The target was a type II toxin-antitoxin system toxin of the RelE/ParE family, from an unclassified Candidatus Bathyarchaeota archaeon. The binding site lay mostly on helices, with a strand and a loop alongside, and mixed hydrophobic side chains with positively charged ones.

Target sequence: MNRKYRIEFTPRFRRRFKALSRDVQVRILRKVKLLQDDPYLGKPLRGEWRGIYSLRIGNFRVLYQLKDDCVFLLTVAHRKRIYQRQS

The starting binder was an antibody Fv: VH: QVQLVESGGGVVRPGRSLRLSCAASGFTFSDYEMNWVRQAPGKGLEWVAYINSDGSRKYYRDSVKGRFTISRDDSKNTLYLQMNSLRTEDTAVYYCARDVFNFNPSSGLFTYIDVWGLGTTVTVSS VL: DIVMTQSPLSLSVTPGEPASISCRSSQSIVDDLGTTYLDWYLQKPGHSPQLLIYLLSNRYSGVPDRFSGSGSGTEYTLKISRVEAEDVGVYYCMQSVDILRTFGQGTKLEIK

Predicted complex (target, then binder):
């Protein structure tokens, strides 16, 4: 049974996504679309990030949470900045 | 109702500066990317500059790069074009133009210019 | 720069008859997700431009269904099924596949 998951964009994700270059935006959406079919494509995180997944798009990371049939895209940033304290 | 109203045009000599303003109303200005587009007398449309919604990315046509600066002040719902070192070939009606930007996983990106202002005339002559 | 070439540059049409305007791009204006970034604008005499068709074939809100857009490869067409007096003006195609937008040179439509 093939199950489709819904993708939800949080306000933080939307804001950070809009600041990216067009080329990066297209690459992210192509890979995020795959989460509709397989929400476990991202790497599960540990420690204080437990319950969150990290999807790799080149040097960028999309953090997301899976709840029921929904994938919540929490944020996106360059890999060097994705785990910085959120102020 | 969505509205864009440009101001700041005028007649100036080559080498001078002008600052164009575009007052936006009827929509959440900070959600939209913005453009300047110009039209020389009797000629077609020519894109000039673009600014994304948070102002972090700015792009210019080559012929104005280094001379023109696009900026925005979201607290005033206003888009600006600072035009330095004006040339006779910059003579045109300048339009402020709103860019719709959206995205989803199913249909991808979609972006297009949907609303144009009334235009303000810049004349550069010796 | 992506050059957009329109034809014809001028067009005279009897009211009630169809009209067709072509636009060709010098290179692909399709992104990796399959979206074609081709828009059509009408500038009526004495007015600023108004959006007719966005992203190849989508009619903008309030645009009559006699306007339609289509195309494939690098060739695109705006069709008006029955021209009315209010359709006079200059039609522009525009591409926005990247941030750098470019317009066609315009097609003036007149009533015979």

Every structure and binding change described here came from a computer's assessment of predicted interfaces, not from measurement. Residues are numbered sequentially along each chain, not by an antibody scheme; binder residues are marked heavy or light, and all others belong to the target.

At the start, CDR-H3 covered the hydrophobic part of the site. Heavy F103 lay among F9, F13, R14, F17 and L29, flanked by heavy F101, heavy P105 and heavy L109. In CDR-H2, heavy R57 hydrogen-bonded to the backbone of A19. Light L33 in CDR-L1 rested on a target helix, and CDR-L3 gathered around R22. This design was the first reference, the running best against which candidates were compared.

Heavy F101R + light V97I was strongly disfavored by the calculation. The phenylalanine had rested against F17, K18 and Q25, while the valine's backbone had hydrogen-bonded to R22. The mutant could not be placed reliably on the target. An arginine near K18 may have been repelled, but this pair alone could not show which mutation was responsible.

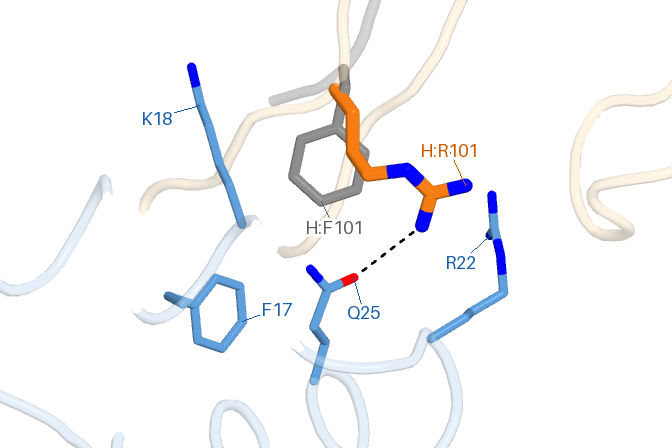
Heavy F101R is shown with the old side chain in gray, the new one in orange, and target residues F17, K18, R22 and Q25 in blue. Throughout, dashed lines are the polar contacts of just the one model drawn; the description keeps to bonds found in a majority of the models.

Heavy D31G made little difference to the calculation, and the reference stayed. This CDR-H1 position only grazed K18 with either residue, which suggests that the aspartate's charge contributed little.

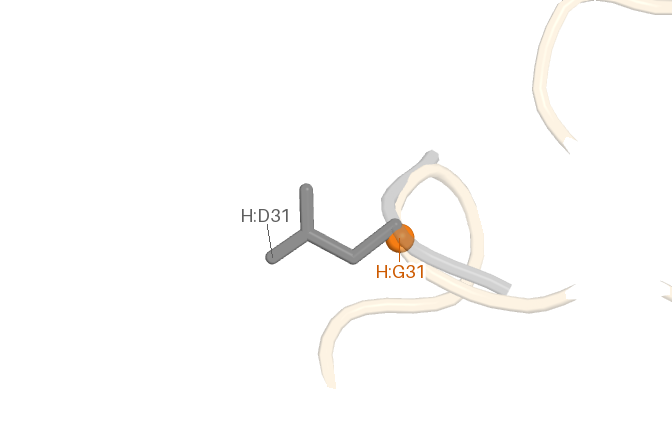
Heavy D31G is shown with no target residue near enough to draw.

The calculation disfavored heavy L109S. Leucine had lain against R22 and L29, whereas serine touched Q25 and hydrogen-bonded to it. Contacts also disappeared between heavy R57 and L20, heavy P105 and I7, and light L33 and L29. The new hydrogen bond apparently did not repay the lost nonpolar packing.

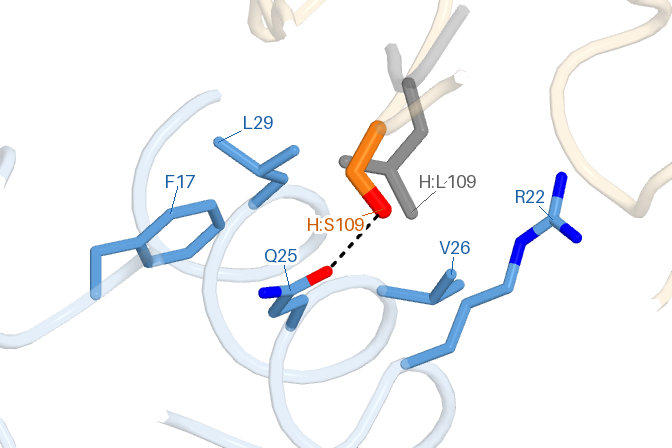
Heavy L109S is shown with target F17, R22, Q25, V26 and L29.

Heavy P105G + light I99F was disfavored as well. Proline had covered the strand residues I7 and F9, and isoleucine had leaned on R22; afterward, no dependable binding arrangement emerged. Glycine may have loosened the loop, or phenylalanine may have crowded R22.

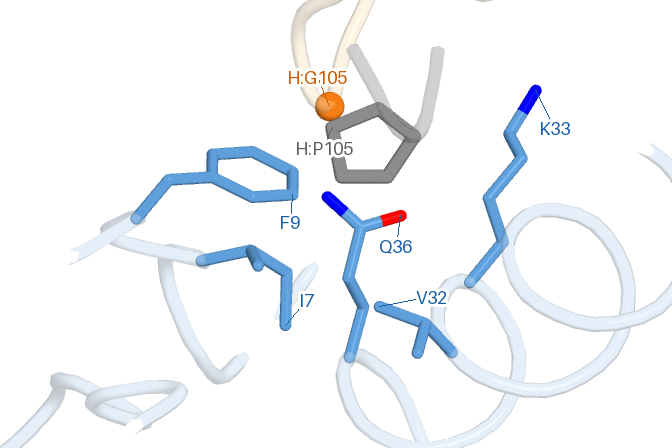
Heavy P105G appears beside target I7, F9, V32, K33 and Q36.

With heavy F103I + light S96W, the candidate was strongly disfavored, and its position on the target became uncertain. It removed the ring nestled among F9, F13 and F17 and added a bulky side chain where the light backbone had bonded to R22. Either change could have disturbed the fit.

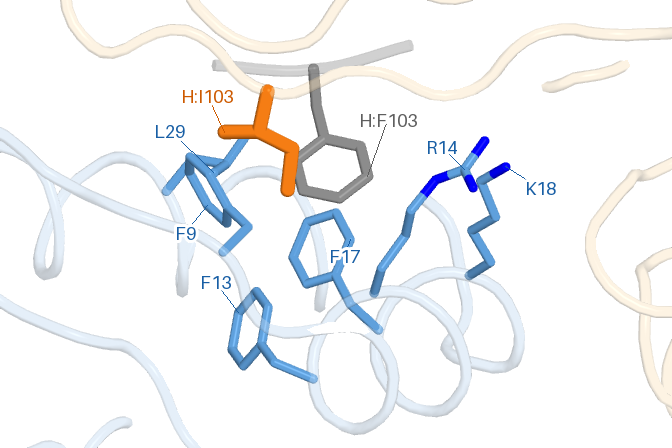
Heavy F103I is drawn among target F9, F13, R14, F17 and L29.

Heavy F101L was neither favored nor disfavored, and was not kept. Leucine still touched K18 but no longer reached F17 or Q25. An aromatic ring therefore seemed dispensable here, at least when another hydrophobic side chain replaced it.

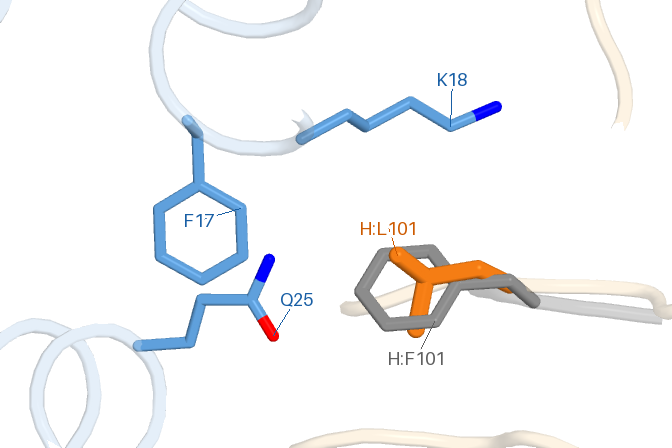
Heavy F101L is shown beside target F17, K18 and Q25.

Heavy P105Y came out about level with the reference, which stayed in place. Tyrosine preserved the contacts with I7 and F9 and extended to Q36, a reminder that an added contact need not improve predicted binding.

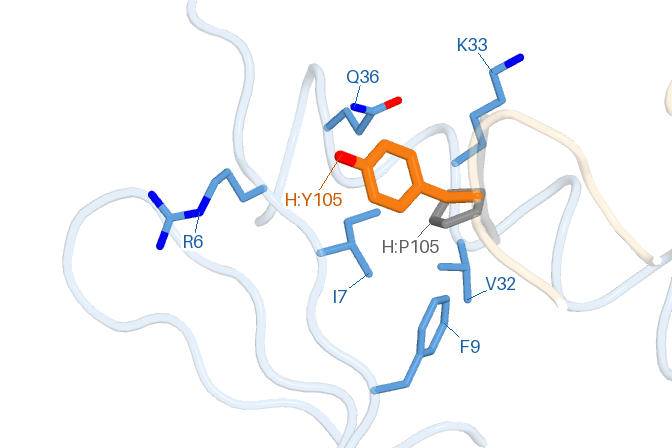
Heavy P105Y appears with target residues including I7, F9 and Q36.

Next door, heavy S106Y left the calculation essentially unmoved and was not retained. Serine had only brushed K33, while tyrosine lay against Q36 and hydrogen-bonded to the backbone of I7. The contacts did not explain why this brought no gain.

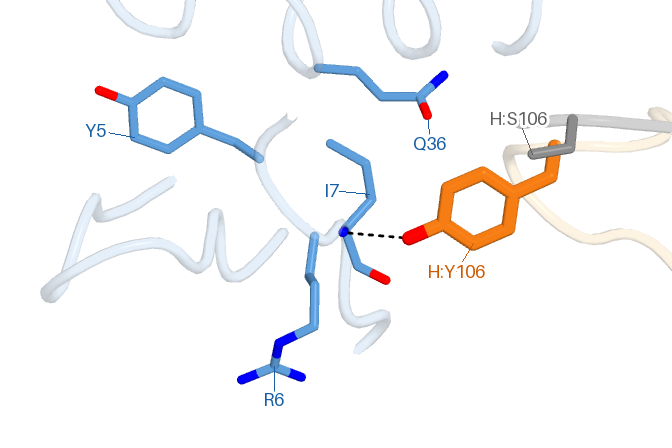
Heavy S106Y is drawn with target Y5, R6, I7 and Q36.

Heavy P105I was favored by the calculation and became the reference. Isoleucine held on to I7 and F9 and also reached V32, K33 and Q36, bridging the strand and a helix. Its branched, nonpolar side chain probably filled the space between them better than the compact proline ring had.

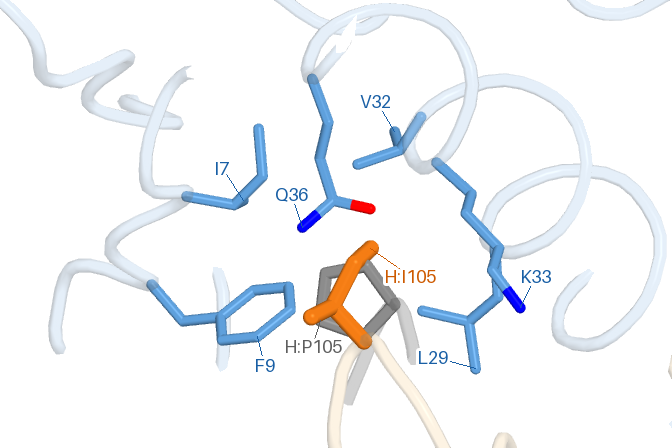
Heavy P105I is shown among target I7, F9, L29, V32, K33 and Q36.

On that background, heavy F101R alone was strongly disfavored. Phenylalanine had touched K18 and Q25 in the reference, and with arginine no trustworthy complex was predicted. Since leucine had been tolerated, the likelier problem was the positive charge introduced beside K18, rather than the missing ring.

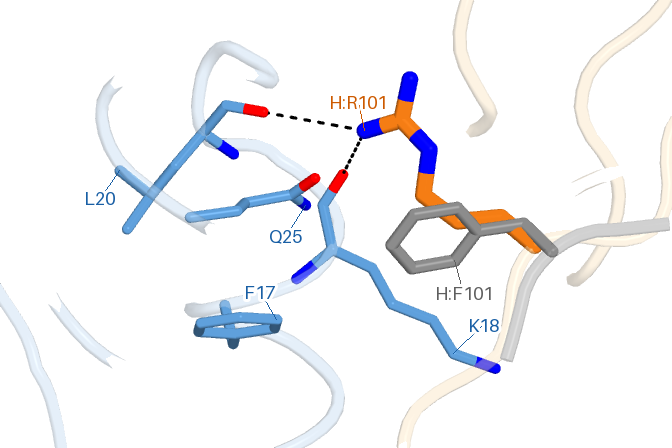
Heavy F101R appears beside target F17, K18, L20 and Q25.

The calculation strongly disfavored heavy I105F. Phenylalanine retained I7, F9, V32 and K33 and lost Q36, a small difference that hardly explained so large a drop. Together with tyrosine's failure to improve on proline, it suggested that shape mattered here beyond hydrophobic bulk.

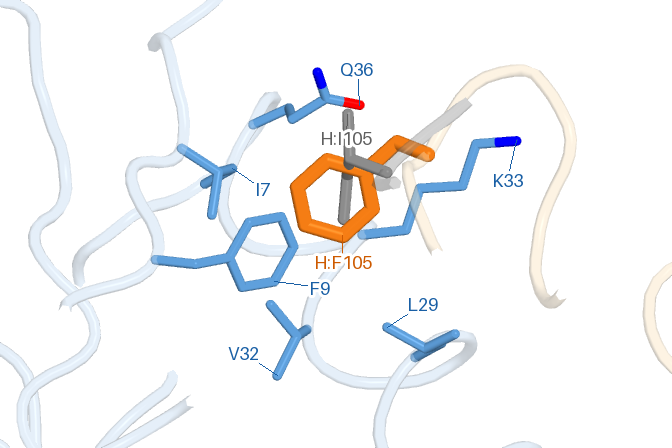
Heavy I105F is drawn with target I7, F9, L29, V32, K33 and Q36.

Heavy F103H was also strongly disfavored, leaving no reliable model of the complex. The reference phenylalanine had contacted F9, R14, F17 and L29. Histidine is aromatic too, but smaller and more polar, and probably suited this largely oily patch poorly.

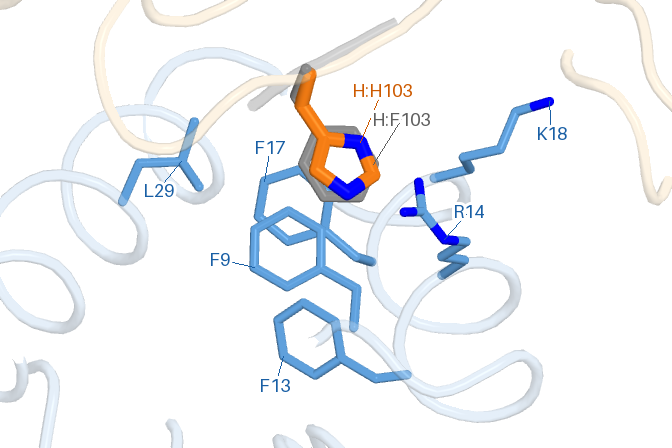
Heavy F103H is shown among target F9, F13, R14, F17 and L29.

The pair heavy R57S + heavy I105W was strongly disfavored by the calculation, and its new contacts could not be assigned. Arginine had bonded to the A19 backbone and lain along L20 and S21. Serine may have been too short to do that, and tryptophan may have overfilled the isoleucine's space between strand and helix; the effects were not separated.

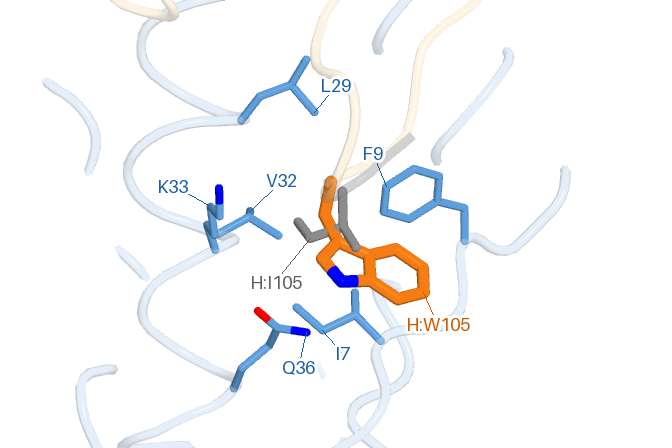
Heavy I105W appears with target I7, F9, L29, V32, K33 and Q36.

Light S96N was favored and joined heavy P105I in the reference. The backbone hydrogen bond to R22 survived, and asparagine added another through its side chain, whose amide oxygen is a natural partner for arginine. That bond plausibly explained the gain, although light D31 also picked up a contact with V26 as heavy L109 lost its own.

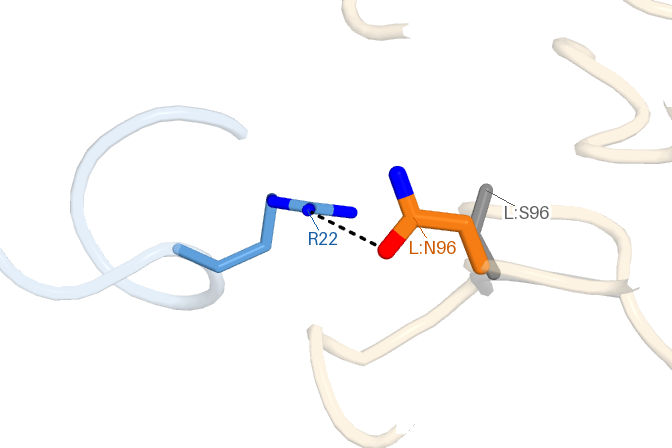
Light S96N is shown beside target R22.

Heavy F103S + heavy I105L was strongly disfavored, with no convincing placement on the target. Serine removed the ring from the cluster around F9, F13 and F17, while leucine reshaped the side chain that had spanned I7 to Q36. The earlier histidine result made the lost ring a reasonable suspect, but leucine's share remained unknown.

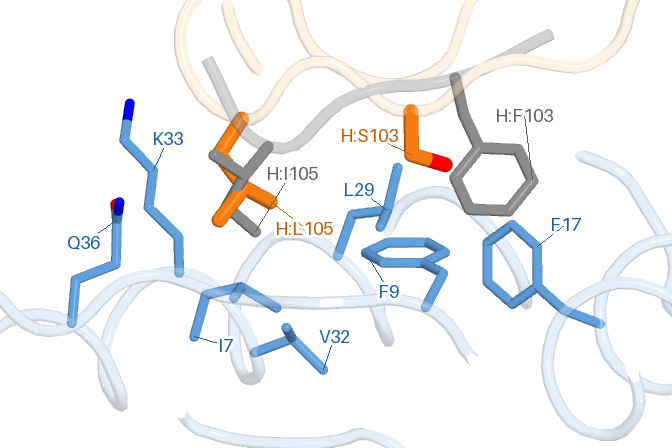
Heavy F103S and heavy I105L are drawn with target I7, F9, F17, L29, V32, K33 and Q36.

Light L33Y + light D98N was favored by the calculation, and both mutations entered the reference. Tyrosine kept the leucine's contacts with L29 and R30 but gave up V26, and light position 98 only skimmed R22 before and after. Elsewhere, heavy L109 regained V26 and light D32 met R30. A tyrosine ring can lie well against arginine, and the surrounding packing may have improved, but neither mutation could be credited alone.

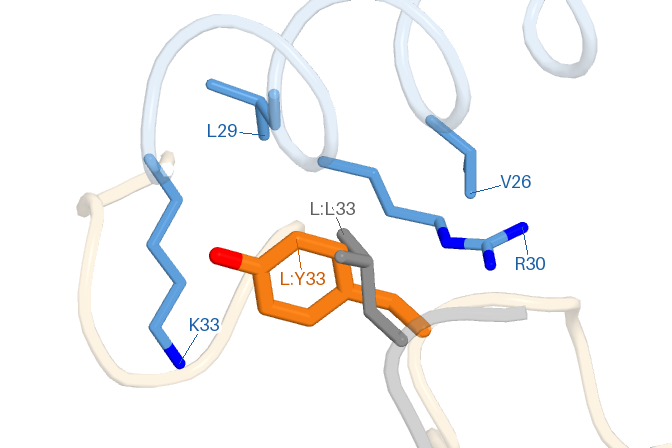
Light L33Y appears beside target V26, L29, R30 and K33.

Heavy F101I + heavy I105K was strongly disfavored, and the antibody was modelled in a different orientation. Heavy position 101 moved from F17, K18 and Q25 to L29, R30 and K33. Heavy position 105 left F9, V32, K33 and Q36, and its lysine ended up near the like charge of R14. Putting a charge into a mostly nonpolar space may have driven the shift, though neither mutation was tested singly.

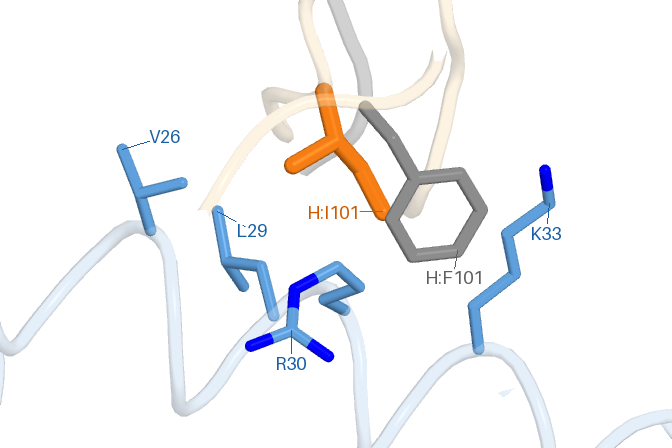
Heavy F101I is shown with target V26, L29, R30 and K33, with the old binder superimposed on the new pose.

Heavy F103E was strongly disfavored by the calculation, and no credible bound structure resulted. Phenylalanine had been surrounded by F9, F13, R14, F17 and L29. Glutamate might have seemed a partner for R14, but losing the ring and burying a charge among hydrophobic neighbors probably outweighed any attraction.

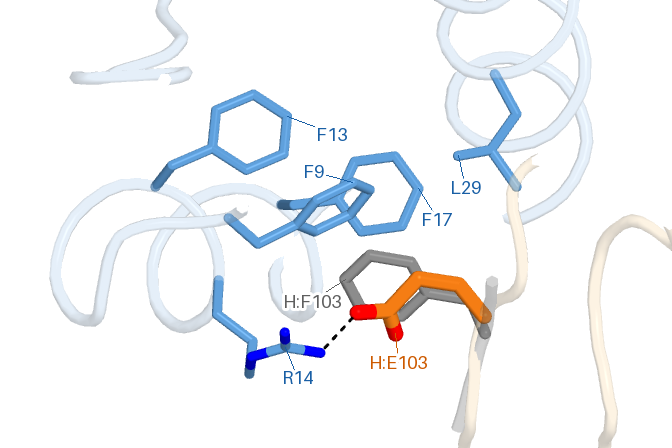
Heavy F103E is drawn among target F9, F13, R14, F17 and L29.

The best design overall carried heavy P105I + light L33Y + light S96N + light D98N. The calculation strongly favored it over the start, and its interface was predicted with confidence.

Final sequence: VH: QVQLVESGGGVVRPGRSLRLSCAASGFTFSDYEMNWVRQAPGKGLEWVAYINSDGSRKYYRDSVKGRFTISRDDSKNTLYLQMNSLRTEDTAVYYCARDVFNFNISSGLFTYIDVWGLGTTVTVSS VL: DIVMTQSPLSLSVTPGEPASISCRSSQSIVDDYGTTYLDWYLQKPGHSPQLLIYLLSNRYSGVPDRFSGSGSGTEYTLKISRVEAEDVGVYYCMQNVNILRTFGQGTKLEIK

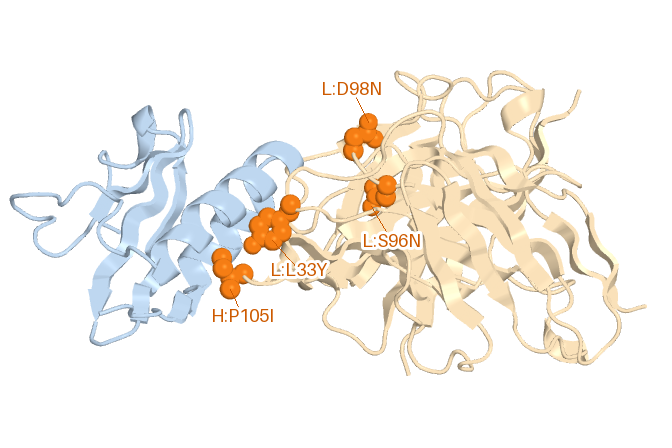
The whole final complex is shown with the target in pale blue, the binder in pale orange, and side chains that differ from the start as orange spheres.

Against this target, the predictions favored a hydrophobic CDR-H3 supported by hydrogen bonds around it. They preferred phenylalanine at heavy 103 among the target's aromatic rings, isoleucine at heavy 105 between strand and helix, and leucine over serine at heavy 109. Heavy 101 accepted phenylalanine or leucine. Around this core, they favored asparagine at light 96, holding R22 together with the backbone of light V97, and tyrosine at light 33 against L29 and R30, tested only alongside light N98. Heavy R57 kept its bond to A19, though its importance was never isolated.

The predictions argued against arginine at heavy 101, polar or charged replacements at heavy 103, and exchanging the isoleucine at heavy 105 for an aromatic ring. Even on this positively charged target, the polar additions that the calculation favored left the hydrophobic core intact.